The target is a DUF6504 domain-containing protein from Nocardioides.

Target sequence: MVRYDDPVEVRTGTGGQEGPAQFLWRGRLWKVKEVLERRSQELPRRELWRVAAGRGRLDQGGRPADVFELAHDLRVGRWQLLGAGSGVGE

Starting nanobody, numbered sequentially along the chain: EVQLVESGGGLVQPGRSLTLSCAASGFTSGWYMDGWYRQAPGKQRELVAAIAGEVTYYADSVKGRFTISRDNAKNSIYLQMNSLRPEDTALYYCARITFGDDDTTIVWGQGTQVTVSS

The two are predicted to dock like this:
């Protein structure tokens, strides 16, 4: 897991489901395929999400999803990308 | 359908600054990202900077020197380019990328030439 601290735009699930469904990172759209873990962090206060996500059409052929860690600052409603699988951000 | 028109390119000396402007006309619904791309002769078109909502992205080669911004009232996107180098010479394109359920749509401007030379 390569560490980052990048702001990201996140869209949550349709119908008000909890958790990230899509995010824009480094000029690319990522679609969440599975939430692997959700936990609360106190310092700083935010929710952490570990997800498997892929790129839209490029992932239709059964390619493995990449793993990302997203943080949601609930006070201001902003998201950060904290981690991504090796080679994904290059 | 949205149309994009770039302006502000020109010939400048190394170390100088330019501001590129991109006027958008028409309507875009849904989730989209605006960006500046550039293409130097013999090279692939590359993303230079992007903006979606409050989030920005910069290519490593321009980080700290270029700033993307958006004025929603004027439906315009800007690229402030400082400390220009000869390797920044390229045709610069404004783009709007709209994200649909199954596809991504890109609208391109015509391009504006930036030449950095002594």
């Amino acid at each position: 897991m390569v560490r980052y601290d990048d702001p990201v735009e996140v869209r949550t699930g349709t119908g008000g489901q909890e958790g990230p469904a899509q995010f824009l990172w480094r000029g690319r759209l990522w679609k969440v395929k599975e939430v692997l873990e959700r936990r609360s962090q106190e310092l700083p206060r935010r929710e952490l999400w570990r997800v498997a996500a892929g790129r839209g059409r490029l992932d239709q052929g059964g390619r493995p999803a990449d793993v990302f860690e997203l943080a949601h600052d609930l006070r201001v409603g902003r998201w950060q990308l904290l981690g991504a699988g090796s080679g994904v951000g290059e | 359908e949205v149309q994009l028109v770039e302006s502000g390119g020109g010939l400048v000396q190394p170390g100088r600054s330019l501001t590129l402007s991109c006027a958008a006309s028409g309507f875009t619904s849904g989730w989209y990202m605006d960006g500046w791309y550039r293409q130097a002769p013999g090279k692939q078109r590359e993303l230079v900077a992007a903006i979606a909502g409050e989030v920005t992205y910069y290519a490593d080669s321009v980080k700290g020197r270029f700033t993307i911004s958006r004025d929603n009232a004027k439906n315009s996107i800007y690229l402030q380019m400082n400390s220009l180098r000869p390797e920044d010479t390229a045709l610069y394109y404004c783009a709007r990328i709209t994200f649909g359920d199954d596809d991504t749509t890109i609208v391109w401007g015509q391009g504006t030439q930036v030449t950095v030379s002594s």

All structures here are computed, so every effect on binding is a prediction rather than a measurement.

## Variant 1

Q: The binder's Gly53, in CDR2, only grazes target Glu9. Does Gly53→Asp help, hurt, or make no difference?

A: It hurts predicted binding, and no reliable pose emerges. An acid beside Glu9 may be repelled. The starting design remains the parent sequence.

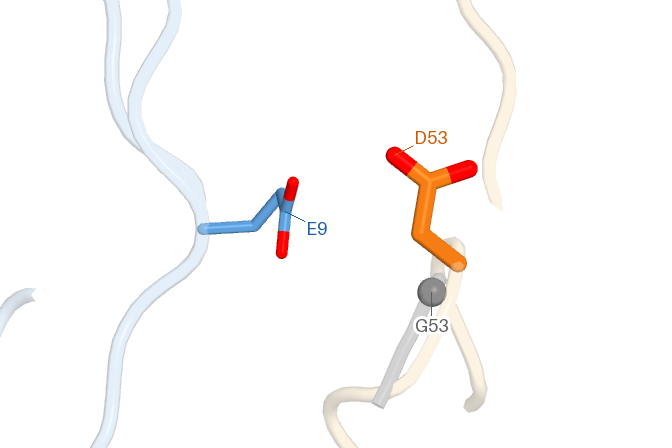
Gly53→Asp near target Glu9, with the old side chain gray, the new one orange and target residues blue. Only one of the repeated predictions is pictured each time, with dashes for its possible hydrogen bonds; the discussion ignores those that don't recur across predictions.

## Variant 2

Q: Binder Val55 rests against target Pro7, Val8 and Glu9. Does Val55→Met leave binding intact?

A: Yes, and predicted binding improves. Met55 contacts target Val8 and Leu24, suggesting that its longer side chain reaches useful hydrophobic surface. Elsewhere, binder Trp31 gains target Val10 and binder Glu54 packs against target Arg78, while binder Asp101 loses its backbone hydrogen bond to target Lys31. Met55 is carried forward.

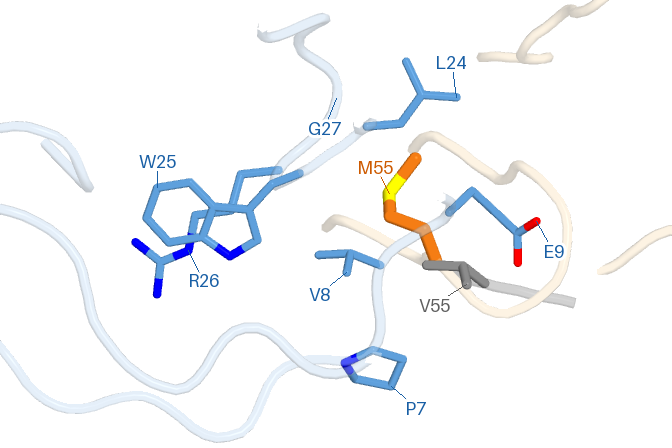
Val55→Met among target Pro7, Val8, Glu9 and Leu24.

## Variant 3

Q: Binder Ala52 grazes target Glu9 and Leu24, binder Glu54 contacts target Glu9 and Arg78, and binder Phe99 covers target Leu24 and Leu29. Binder Asp103 has no steady contact. Would binding be better or worse after Ala52→Asn + Glu54→Arg + Phe99→Met + Asp103→Arg?

A: Far worse, the prediction says, with no dependable pose. Losing the aromatic ring may matter, but the four effects cannot be separated.

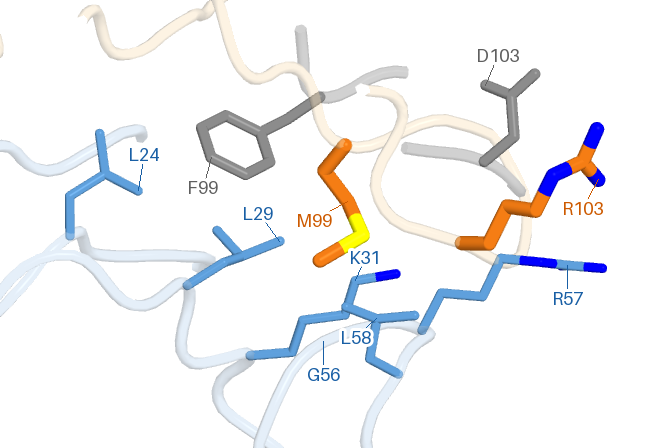
Phe99→Met + Asp103→Arg laid onto the parent's pose, near target Leu24, Leu29, Lys31 and Arg57.

## Variant 4

Q: Binder Glu54 makes a backbone hydrogen bond to target Glu9 and lies against target Arg78. How would you rate Glu54→Arg alone: helpful, harmful, or neutral?

A: Helpful to predicted binding. Arg54 keeps both contacts, adds packing against target Pro7 and hydrogen-bonds to target Gln80. These gains apparently outweigh placing a positive charge near Arg78. Arg54 joins Met55 in the parent sequence.

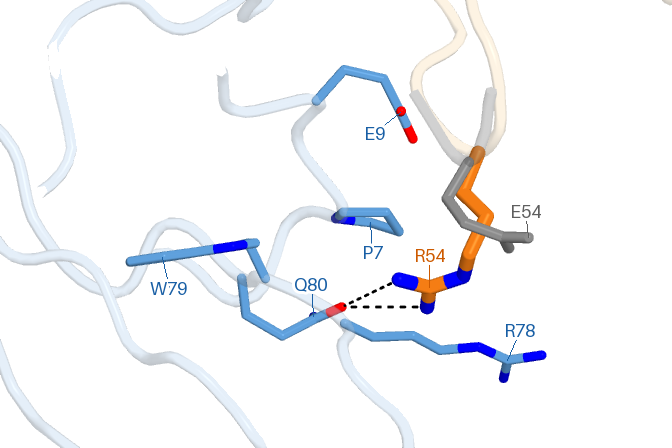
Glu54→Arg with target Pro7, Glu9, Arg78 and Gln80.

## Variant 5

Q: In the binder's CDR3, Asp102 just brushes target Arg57. Does Asp102→Tyr leave binding intact?

A: Yes, predicted binding is essentially untouched. Tyr102 finds no lasting partner, so this position probably contributes little. The parent sequence keeps Asp102.

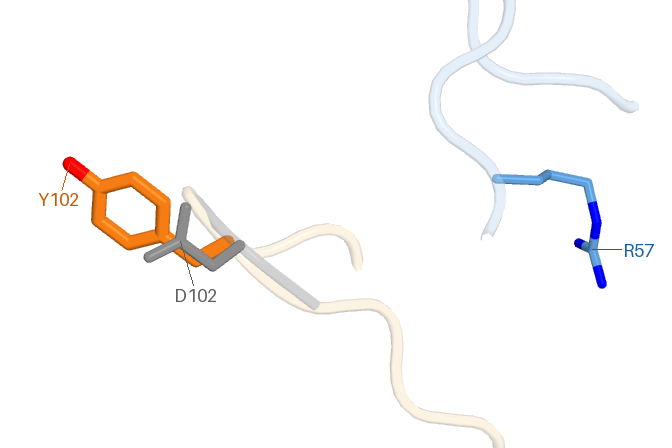
Asp102→Tyr beside target Arg57.

## Variant 6

Q: Binder Trp31 nestles among target Glu9, Val10, Arg11, Gln22, Phe23, Leu24 and Leu29. Binder Ala50 and Gly53 skim target Gly27 and Glu9 respectively, and binder Arg54 reaches target Pro7, Glu9, Arg78 and Gln80. Would binding be better or worse after Trp31→Leu + Ala50→Tyr + Gly53→Leu + Arg54→Gly?

A: Much worse, as modelled, and the binder cannot be placed with confidence. Shrinking the well-connected Trp31 is a plausible cause, though any of the four could contribute.

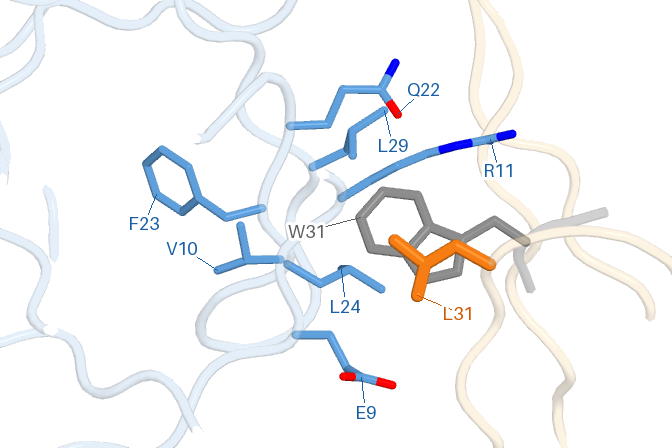
Trp31→Leu among target Glu9, Arg11, Gln22, Leu24 and Leu29.

## Variant 7

Q: In the current parent sequence, Arg54 contacts target Pro7, Glu9, Arg78 and Gln80, and binder Met55 lies against target Leu24 and Gly27. Binder Thr56 has no steady partner, while binder Asp101 again makes its backbone bond to target Lys31. Does Arg54→Glu + Met55→Val + Thr56→Pro + Asp101→Pro help, hurt, or do neither?

A: It hurts predicted binding badly, leaving no reliable pose. Both earlier gains are undone, and the prolines may also restrict the backbone, but their share is unknown.

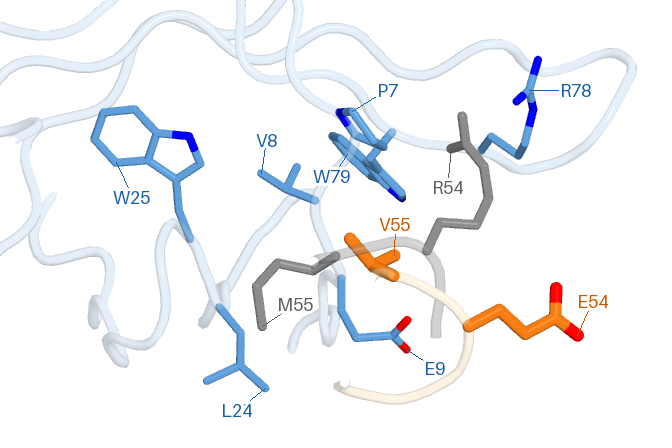
Arg54→Glu + Met55→Val with target Pro7, Glu9, Leu24 and Arg78.

## Variant 8

Q: Trp31, in the binder's CDR1, spans target Glu9 to Arg11, Gln22 to Leu24, and Leu29. Does Trp31→Tyr leave binding intact?

A: No, predicted binding is severely impaired, and the pose becomes uncertain. Aromatic character alone seems insufficient, perhaps because one ring cannot cover what tryptophan's two do.

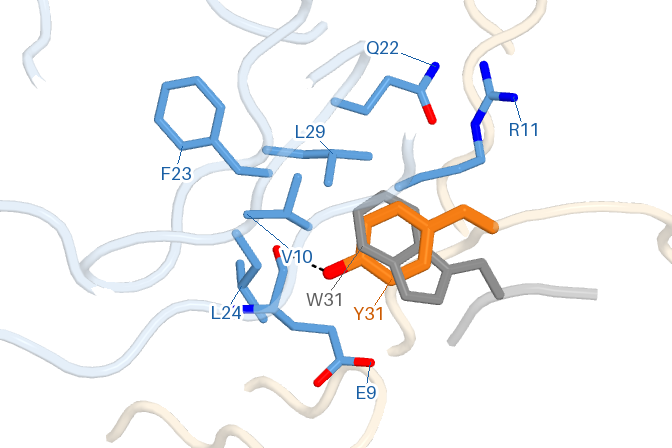
Trp31→Tyr facing target Glu9, Arg11, Phe23, Leu24 and Leu29.

## Variant 9

Q: Binder Arg54 packs against target Pro7 and Arg78 and hydrogen-bonds to target Glu9 and Gln80. Would the nanobody bind better or worse after Arg54→Pro?

A: Far worse, by prediction. Pro54 only rests against Glu9, without the backbone hydrogen bond, plausibly because proline has no amide hydrogen to donate. Binder Trp31 also loses target Val10, and binder Tyr57 loses target Gly27.

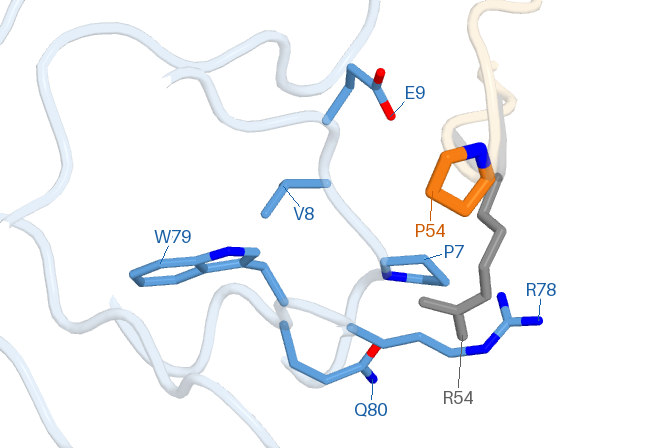
Arg54→Pro near target Pro7, Glu9, Arg78 and Gln80.

## Variant 10

Q: Binder Met33 leans on Gly27 in a target loop. Is Met33→His helpful, harmful, or neutral?

A: Very harmful to computed binding, with no convincing pose. A rigid, polar ring may fit poorly where flexible methionine sat, although that contact hardly explains so large a loss.

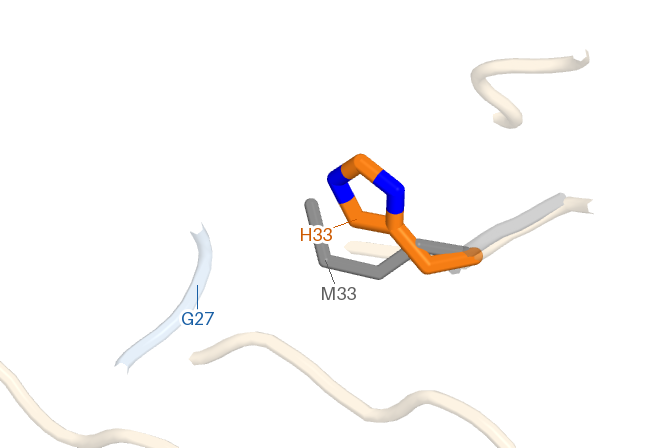
Met33→His laid onto the parent's pose beside target Gly27.

## Variant 11

Q: Return to binder Arg54, with its reach to target Pro7, Glu9, Arg78 and Gln80. Does Arg54→Thr leave binding intact?

A: No, it impairs predicted binding. Thr54 keeps the backbone bond and adds another hydrogen bond to Glu9, but this apparently cannot make up for losing the other partners.

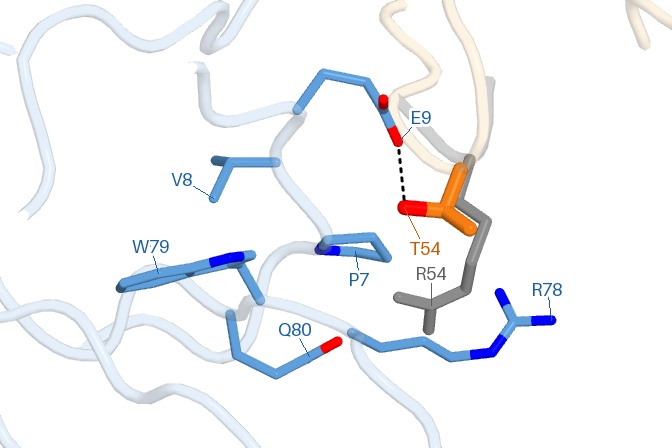
Arg54→Thr with target Pro7, Glu9, Arg78 and Gln80.

## Variant 12

Q: Binder Phe99 sits on target Leu24 and Leu29. Would you expect better or worse binding after Phe99→Trp?

A: Far worse in the prediction, which yields no trustworthy pose. The leucine patch may suit a compact phenyl ring better than a bulkier indole with a polar NH.

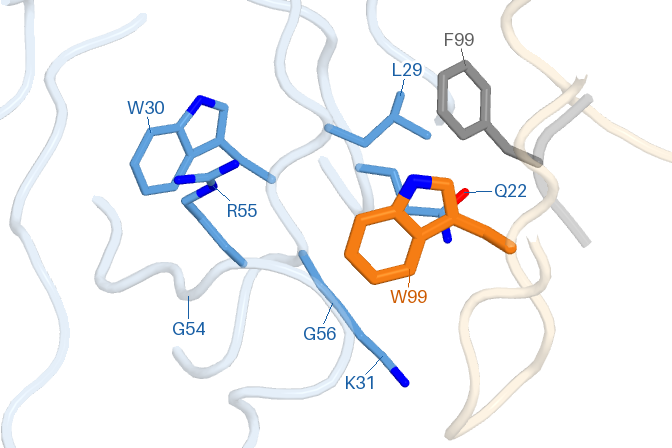
Phe99→Trp near target Gln22, Leu29, Trp30 and Lys31.

## Variant 13

Q: Binder Arg54 touches target Pro7, Glu9 and Gln80 and sits against the like-charged target Arg78. Does Arg54→Tyr help, hurt, or change nothing?

A: It hurts modelled binding. Tyr54 retains the backbone bond to Glu9, and both packs against and hydrogen-bonds to Arg78. Reaching Pro7 and Gln80 may therefore matter more than relieving the charge repulsion.

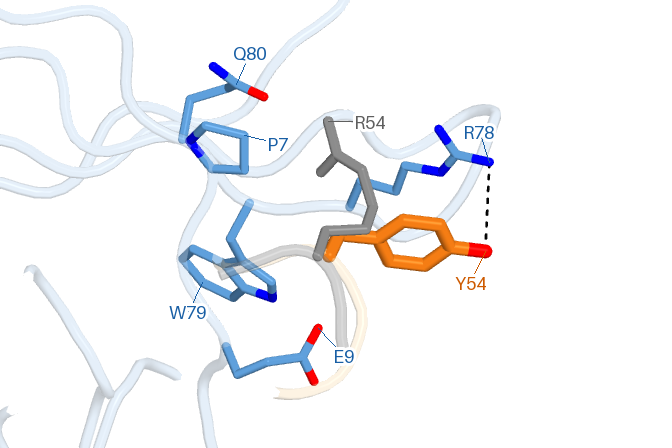
Arg54→Tyr beside target Pro7, Glu9, Arg78 and Gln80.

## Variant 14

Q: Binder Trp31 lies across the target strands bearing Glu9, Leu24 and Leu29. Does Trp31→Thr leave binding intact?

A: No, predicted binding falls sharply, with no settled pose. Threonine is probably too small to bridge these strands, consistent with tyrosine also falling short.

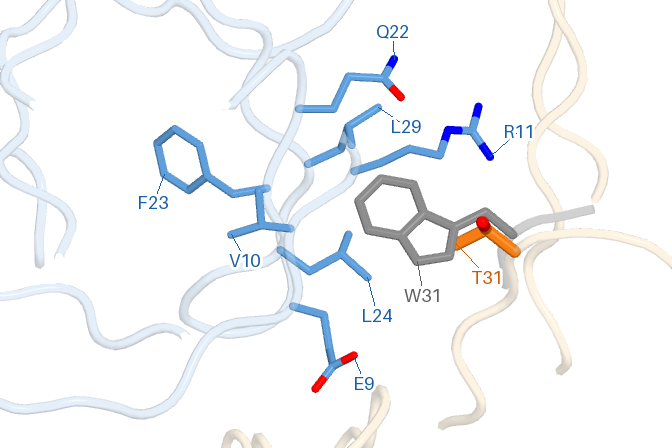
Trp31→Thr laid onto the parent's pose among target Glu9, Arg11, Leu24 and Leu29.

## Variant 15

Q: Binder Arg54 has a backbone bond to target Glu9, alongside contacts with target Pro7, Arg78 and Gln80. Would binding be better or worse after Arg54→Gly?

A: Worse, as computed. Gly54 keeps only the backbone bond. The loss is smaller than with proline, which suggests that both this bond and the side chain contribute.

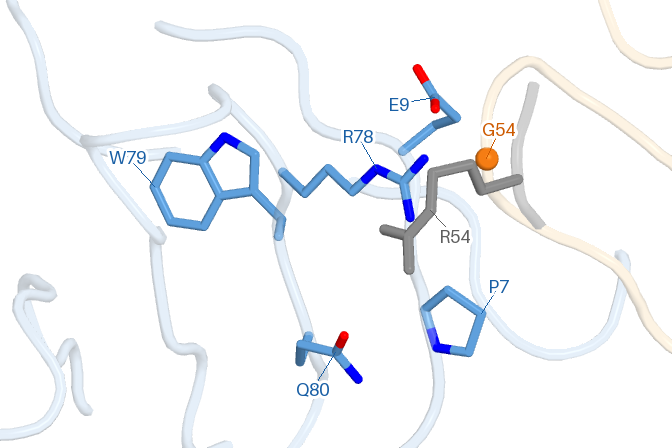
Arg54→Gly near target Pro7, Glu9, Arg78 and Gln80.

## Variant 16

Q: Binder Gly53 skims target Glu9, and binder Arg54 contacts target Pro7, Glu9, Arg78 and Gln80. Binder Tyr57 rests on target Arg26 and Gly27, and binder Asp101 has a backbone bond to target Lys31. How would you rate Gly53→Lys + Arg54→Val + Tyr57→Phe + Asp101→Pro: helpful, harmful, or neutral?

A: Helpful to predicted binding, and all four enter the parent sequence. Binder Lys53, Val54 and Met55 each make a backbone hydrogen bond to target Glu9, and Val54 packs against target Pro7, Val8 and Glu9. Binder Phe57 keeps target Arg26, while binder Pro101 meets target Arg11. Binder Trp31 gains a hydrogen bond to Glu9 but loses target Val10, and binder Met33 gains target Leu24.

CDR2 may now pair more closely with the target strand, an arrangement that would suit valine, but no single mutation can take the credit.

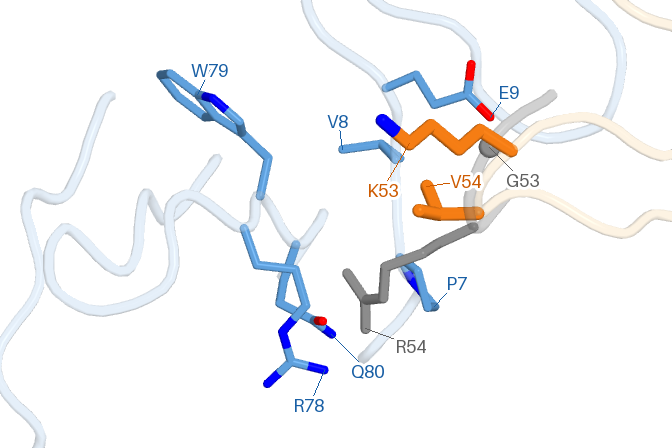
Gly53→Lys + Arg54→Val with target Pro7, Val8, Glu9 and Arg78.

## Variant 17

Q: Binder Ala52 brushes target Glu9 and Leu24, and binder Met55 contacts both, plus target Arg26 and Gly27. Binder Phe57 also touches Arg26, and binder Gly100 has a backbone bond to target Arg11. Does Ala52→Ile + Met55→Phe + Phe57→Leu + Gly100→Arg leave binding intact?

A: No, it greatly impairs predicted binding, and no reliable pose remains. Three positions gain bulk, so crowding is plausible, though the cause is not isolated.

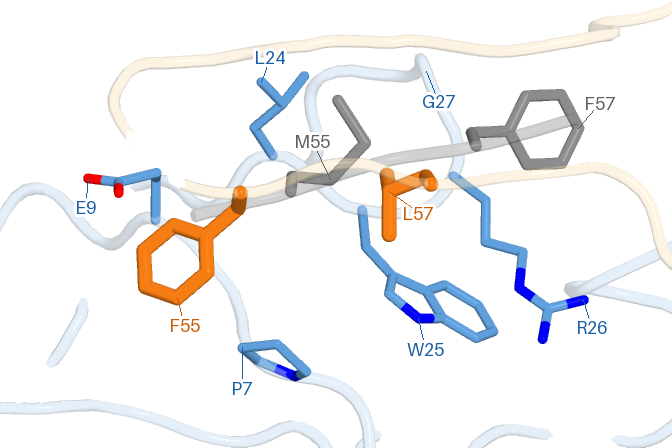
Met55→Phe + Phe57→Leu near target Glu9, Leu24, Arg26 and Gly27.

## Variant 18

Q: Binder Ala52 makes only glancing contact with target Glu9 and Leu24. Would binding be better or worse after Ala52→Gly?

A: Neither, it is predicted to be similar. Gly52 still grazes Glu9, so the methyl group seems to add little. Ala52 stays.

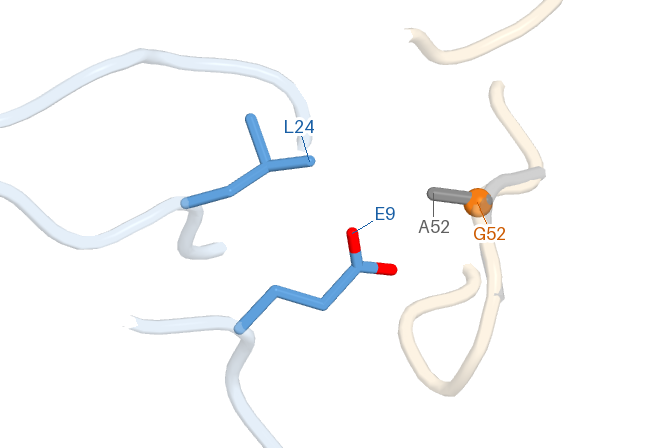
Ala52→Gly beside target Glu9 and Leu24.

## What the target wants

The best design is variant 16, which carries Gly53→Lys + Glu54→Val + Val55→Met + Tyr57→Phe + Asp101→Pro relative to the start. It is predicted to bind far better than the starting nanobody, with moderate confidence in the modelled interface.

Final sequence: EVQLVESGGGLVQPGRSLTLSCAASGFTSGWYMDGWYRQAPGKQRELVAAIAKVMTFYADSVKGRFTISRDNAKNSIYLQMNSLRPEDTALYYCARITFGPDDTTIVWGQGTQVTVSS

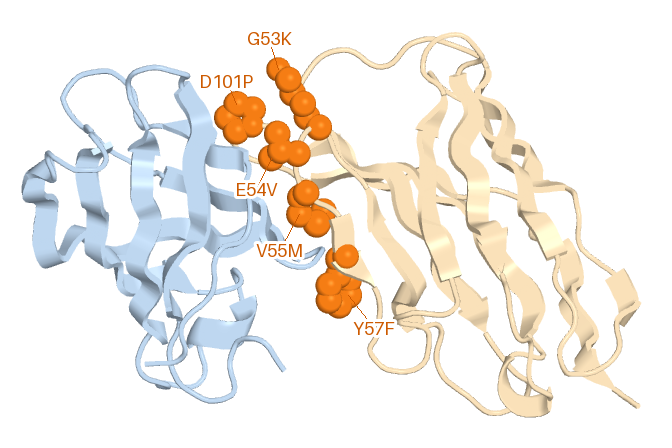
The final complex, with the target pale blue, the binder pale orange and side chains that differ from the start as orange spheres.

The predictions favor tryptophan at binder position 31, spanning the target's strands, and phenylalanine at 99, over target Leu24 and Leu29. Flexible methionines at binder positions 33 and 55 suit target Leu24 and Gly27. Backbone hydrogen bonds complete the interface, from binder positions 53 to 55 to target Glu9, and from binder Phe99 and Gly100 to target Arg11.

At binder position 54, the favored side chains reach target Pro7: arginine as a single mutation, or valine together with binder Lys53, Phe57 and Pro101. The predictions argue against proline at 54, smaller residues at 31, histidine at 33 and tryptophan at 99. They also disfavor, less strongly, aspartate at 53 and threonine, tyrosine or glycine in place of Arg54.